# Editing an antibody against KaiB

The target was the circadian clock protein KaiB, from an unclassified Mesorhizobium.

Target sequence: MSHNNLSVLRATLRLYIAGDTPAARRALESRLKIQEFAGGIEIETVDILVHPEEAEKAGILATPTLSDESATPPRRLVGDISNIDQVLDYFGYYKKDGGHDHS

Starting antibody Fv, numbered sequentially along each chain: VH: QVQLVQSGAEVKKPGSSVKVSCKASGGRFNVHFMGWVRQAPGQGLEWVGSVNFNSGKTNYARKFQGRVTITADKSSNIAYMELTSLRFEDTAVYYCARVIVLIVRNPGRYVSELITVWGQGTTVTVSS VL: QSALTQPPSASGSPGQSVTISCTGTYNDGGKIEIVSWYQQHAGKVPKLMIFEVKHRLSGVPDRFSGSKSGNTASLTVSGLQAEDEADYYCSSYDSSDSTLVFGGGTKLTVL

Co-folded model of the target and the binder:
């Protein structure tokens, strides 16, 4: 079970940040809220100051950016991702339940 | 907002078993991972294990391997923890816990697990 | 297997600063990288305060700060207030067995 658990945890989305700024901190907390609201969404966070090659490959021009890199072209939200319903709707994770509990 | 509501207190004899339930409710979204943490009187927090609601896959702390079974019922949003061959040392408050898994590249690839919501706790008392 | 060691107690007077350490005592060729901190008042359930070493959740006072140096994480509480009296637990994920690990806890007393 060692490192194999990391290999089976696949990210659904990527969040690009740049260093330790107020915008990055807000994005990191928004990431938690997105995952709290929508189970099954896993977000891999990439700091482009540490991984500049990832920003170049993906063509990231601004941070924060939340991206689904599996789409062609990639689907991305740039800037403030704190509106959880908007984020879920944009990436197609909208759940229509009329106010009922999940099951 | 997800709420976790646990079954009531249990008094058990040594050698018996206990099964604690935890219902997730009040949220508009699925609970994906449920964990269990216990706390003996005057002691610290101790991880018991977790279950993935979608796959049913479990991970148990080594101390509990062979005595614990954690299950999840997706249709009811209820997770269960069963602990067998009870000992006096198993007397504790047992919490269910909503776990969020984070994947971070900074600089290597790391996993972080966070408990964002706790159940109210279920007191299990093992006495003869 | 990984273990996280915390001092069993810490204390300070109102307005002072206290630092609580969390040191990994076993890592399977790695270091403690990602640490979280939980606060538990007497008779209450724990709550998450700090994630990813240093990031405060909304509503956590900025007098709480987290840091890490080598294999030791630290929670610093500055400007101590009576309400800070609680138990504090560090936590980290152990990738070798896919389990969450807690430190033994530190009882913080405000004098």

Every structure and outcome here came from a computer prediction, and none was measured at the bench.

1. With heavy-chain I103M, in CDR-H3, computed binding went down. The isoleucine had rested against target A11 and E44 and formed a backbone hydrogen bond with T45. Methionine kept these contacts and reached target L9, but the salt bridge from heavy-chain R105 to target E44 disappeared, as did a hydrogen bond from light-chain S58 to target E29. A branched, less flexible side chain may suit this spot better, and the edit was dropped.

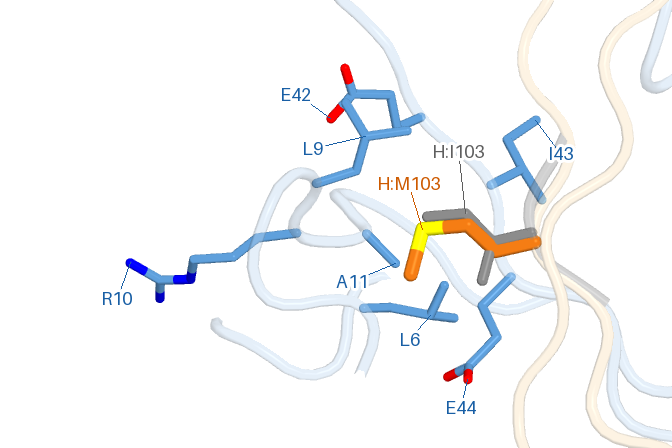
Heavy-chain I103M near target L9, A11 and E44, with the old side chain gray, the new one orange and target residues blue. Throughout, dashed lines are the polar contacts of just the one model drawn; the text counts only contacts that most of the models share.

2. Light-chain E52Q, in CDR-L2, scored far below the parent sequence. The glutamate had formed a salt bridge with R31 on a target helix, and without it the antibody could not be placed reliably. Glutamine is nearly the same shape but neutral, which suggests that the charge mattered. E52 stayed.

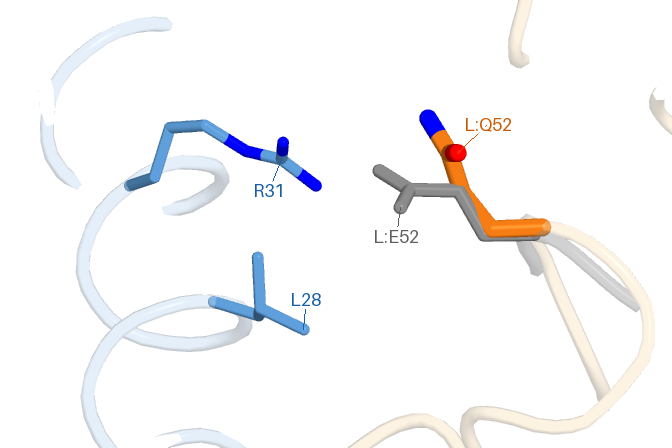
Light-chain E52Q laid onto the parent pose, beside target L28 and R31.

3. Heavy-chain R105L, in CDR-H3, was expected to reduce affinity sharply and was discarded. Despite the like charge of target R14 nearby, the arginine had made salt bridges with target E44 and E54, touched V46 and bonded to the T45 backbone. The mutant had no dependable docking position, plausibly because leucine offers this acidic patch neither reach nor charge.

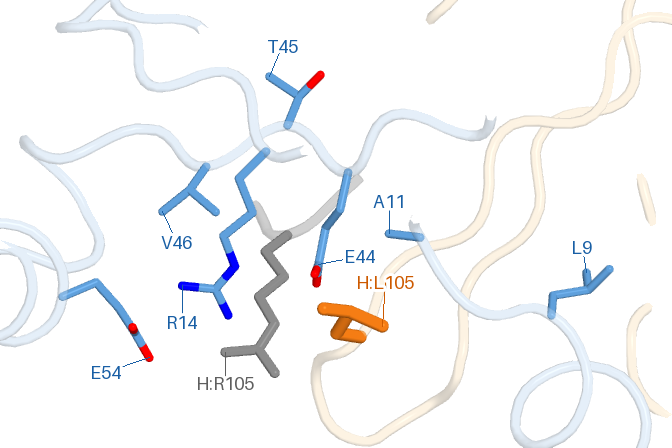
Heavy-chain R105L laid onto the parent pose, near target R14, E44, T45, V46 and E54.

4. A mutant combining heavy-chain I103L, V111S and L114Y was far inferior by the score. These CDR-H3 positions had supplied nonpolar contacts: I103 with target A11 and E44, V111 with L6, and L114 with L32. The edits changed branching, polarity and bulk all at once, so the uncertain pose that resulted could not be blamed on any one of them. None was kept.

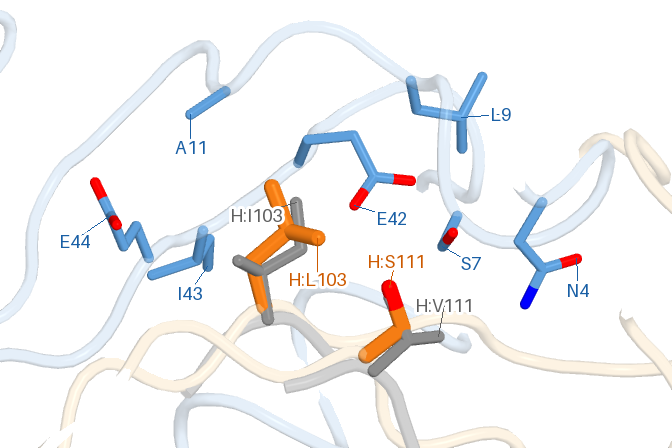
Heavy-chain I103L and V111S, with target residues including S7, L9, A11 and E44.

5. Heavy-chain V101L left computed binding about the same. This CDR-H3 residue bonded to target Q35 through its backbone, which leucine did equally well. Elsewhere, heavy-chain F29 left target L88 and heavy-chain R105 lost its salt bridge to target E44, hinting that neither contact was essential. The valine was retained.

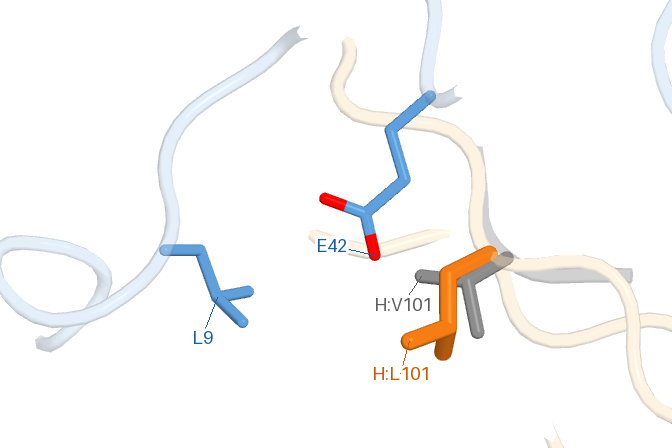
Heavy-chain V101L beside target L9 and E42.

6. With heavy-chain R28V, in CDR-H1, computed binding went up. The arginine had only grazed target K95 and D97, whereas the valine sat lightly by E36 and F37. The pose shifted: heavy-chain F29 and N30 gained backbone hydrogen bonds with target F37, and heavy-chain V2 met target E36. Heavy-chain L102 lost contact with target R31, and the same F29 and R105 contacts vanished as in the previous mutant. Removing a long, charged side chain may have let the loop settle against the end of the target helix. This mutant became the parent sequence.

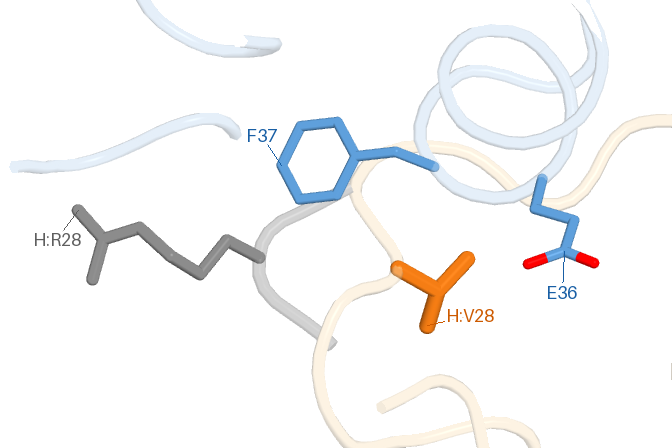
Heavy-chain R28V near target E36 and F37, with the old binder laid onto the new pose.

7. Heavy-chain I100L, in CDR-H3, scored below the new parent sequence. Leucine preserved the isoleucine's contacts with target Q35 and E36 and added L32, while heavy-chain L102 regained target R31. These added contacts did not explain the decline, and the edit was set aside.

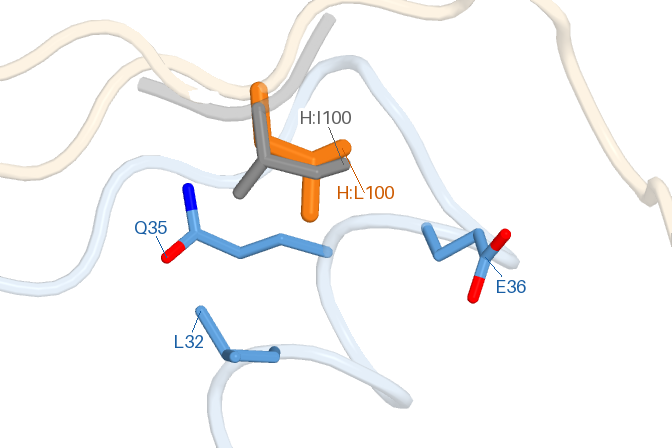
Heavy-chain I100L against target L32, Q35 and E36.

8. Heavy-chain K57T, in CDR-H2, scored about level with the parent sequence. Neither lysine nor threonine made lasting contact with the target, which fit the neutral result, although heavy-chain R109 lost its salt bridge to target E44. The parent sequence was unchanged.

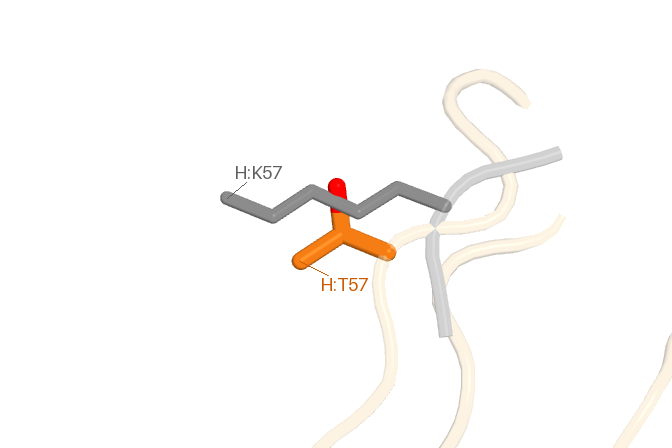
Heavy-chain K57T, with no target residue close enough to draw.

9. Heavy-chain N30G, in CDR-H1, was expected to enhance affinity. The asparagine had touched target A38 and made backbone hydrogen bonds with F37 and G39, while glycine kept only the bond to G39. As the pose shifted, heavy-chain V28 took over from F29 in both lying against target F37 and bonding to its backbone. Glycine's flexibility may have eased the fit against the target's glycine-rich loop. The edit joined R28V in the parent sequence.

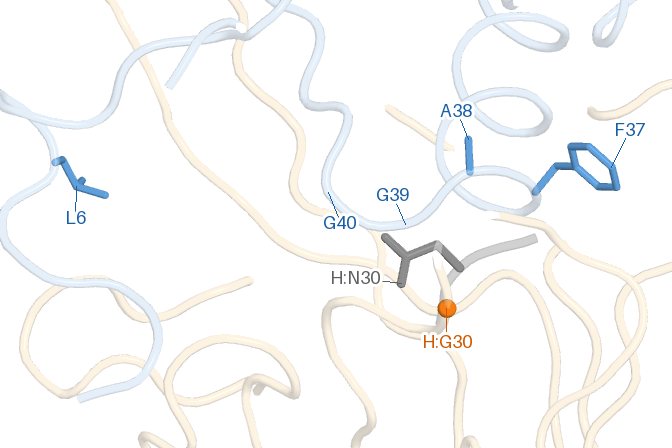
Heavy-chain N30G beside target F37, A38, G39 and G40.

10. Light-chain S98G, in CDR-L3, made little difference to computed binding. Serine had brushed target M1, and glycine brushed H3. Such glancing contact with the target's N-terminus probably contributed little either way, and the serine stayed.

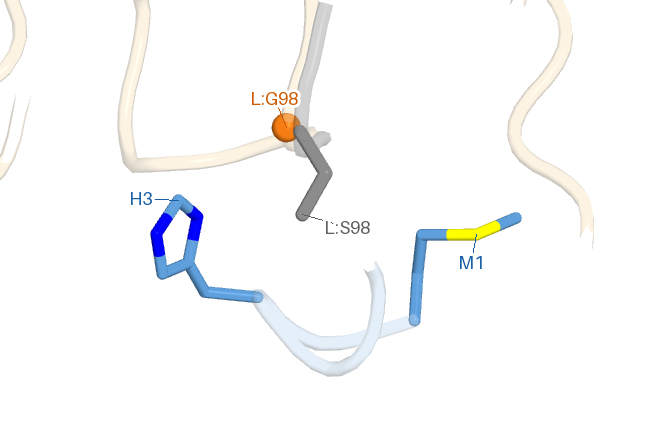
Light-chain S98G near target M1 and H3.

11. Heavy-chain E113V, in CDR-H3, was far inferior to the parent sequence by the score and was dropped. The glutamate had no stable target contact, yet the mutant could not be docked with confidence. Contacts offered no explanation, though the residue may have helped shape the long loop.

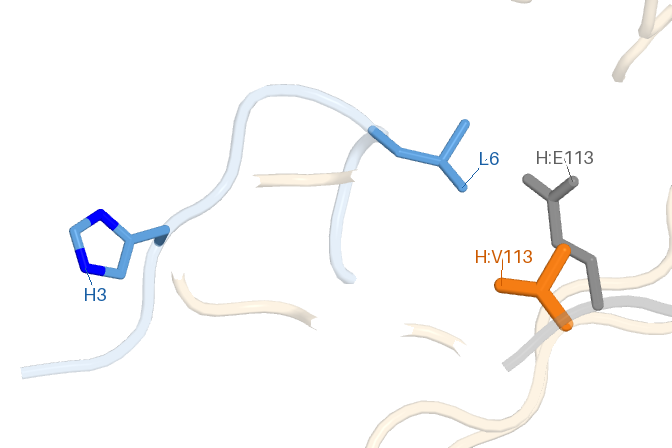
Heavy-chain E113V near target H3 and L6.

12. Computed binding went down steeply with heavy-chain S50I, in CDR-H2. Serine had just skimmed target S2, and isoleucine found no lasting partner. The pose moved, bringing heavy-chain F29 against target F37 and heavy-chain L102 against target R31. However, heavy-chain V2 and T116 lost their contacts with target E36, and heavy-chain V28 lost its backbone bond to target F37. The added bulk may have disturbed the neighboring loops, and the edit was not kept.

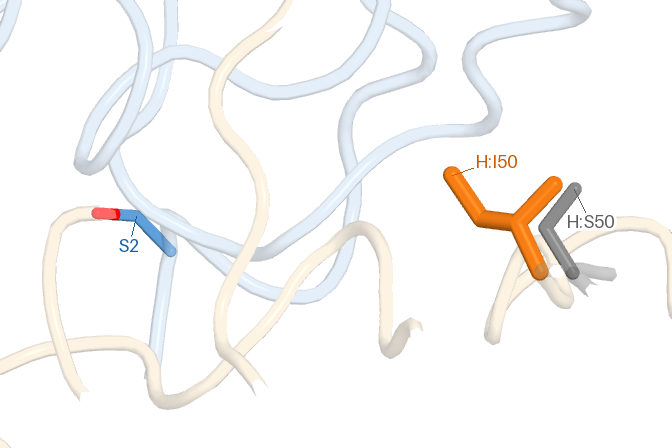
Heavy-chain S50I near target S2.

13. Heavy-chain S50I, K57T and V111E together scored far below the parent sequence, leaving no trustworthy pose. The original residues had made only faint contact: S50 with target S2, K57 with N4, and V111 with L6 and L9. A charge beside those leucines could be unfavorable, but S50I had already done badly alone, so the effect of V111E remained unknown. The mutant was discarded.

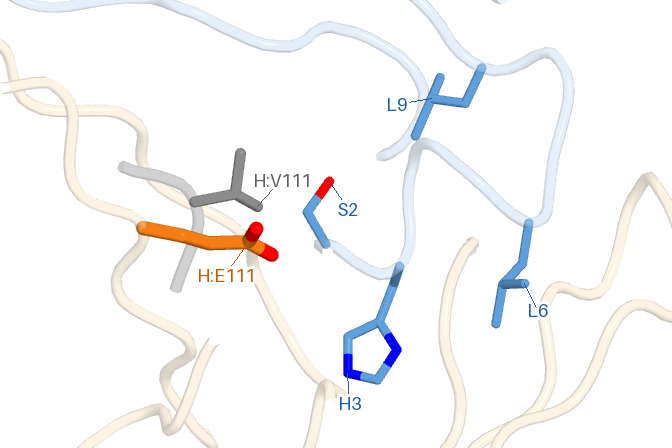
Heavy-chain V111E near target S2, H3, L6 and L9.

14. A mutant carrying heavy-chain K57T, I100L and T116S was superior by the score and became the parent sequence. T57 stayed at the fringe by target N4, L100 again added target L32 to its Q35 and E36 contacts, and S116 preserved the threonine's hydrogen bond to target E36. Heavy-chain F29 also gained contact with target I41, and heavy-chain L114 with target L32. Fuller coverage of L32 may have helped, but no single edit could be credited. On an earlier parent sequence, K57T had been neutral and I100L unfavorable, and T116S was never tried alone.

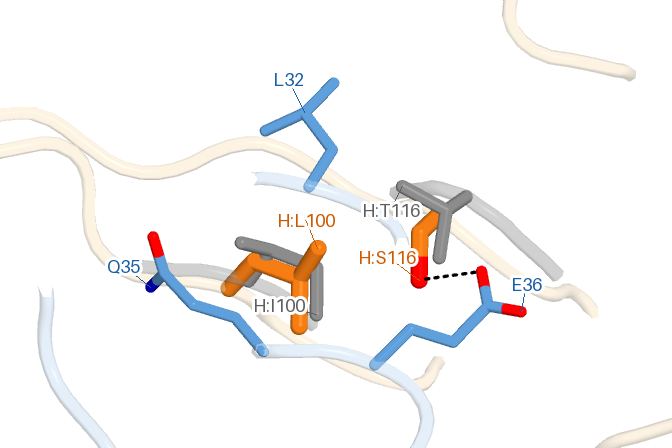
Heavy-chain I100L and T116S beside target L32, Q35 and E36.

The best design overall carried heavy-chain R28V, N30G, K57T, I100L and T116S. It had a confidently modelled interface and scored far above the starting antibody.

Final sequence: VH: QVQLVQSGAEVKKPGSSVKVSCKASGGVFGVHFMGWVRQAPGQGLEWVGSVNFNSGTTNYARKFQGRVTITADKSSNIAYMELTSLRFEDTAVYYCARVLVLIVRNPGRYVSELISVWGQGTTVTVSS VL: QSALTQPPSASGSPGQSVTISCTGTYNDGGKIEIVSWYQQHAGKVPKLMIFEVKHRLSGVPDRFSGSKSGNTASLTVSGLQAEDEADYYCSSYDSSDSTLVFGGGTKLTVL

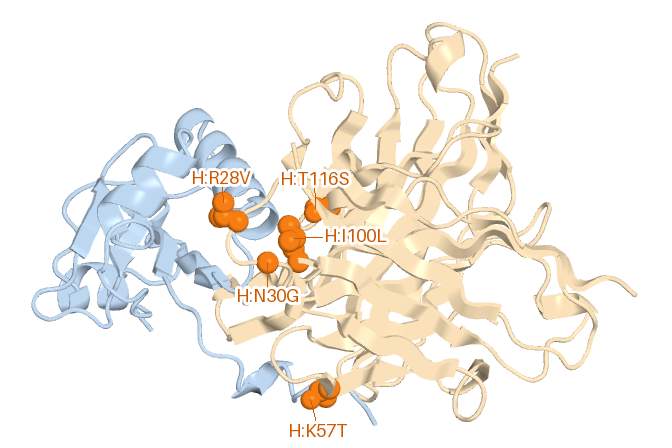
The final complex, with the target pale blue, the binder pale orange and side chains that differ from the start as orange spheres.

The predictions favored a binder that gripped both the target helix from L28 to F37 and the strand around T45. Along the helix, that meant nonpolar side chains at heavy-chain 100 and 114 and light-chain 51 covering target L32, a small hydroxyl at heavy-chain 116 for target E36, and a negative charge at light-chain 52 for target R31. At the strand, heavy-chain I103 and R105 bonded to the target T45 backbone, with isoleucine preferred over methionine and the arginine pairing with target E54. Around target F37 to G39, the predictions favored a compact valine at heavy-chain 28 and glycine at 30, with backbone hydrogen bonds joining the loop to the target.

They argued against neutralizing light-chain E52 or heavy-chain R105, and against putting branched nonpolar residues in place of heavy-chain S50 or E113, even though those positions made little direct contact when edited.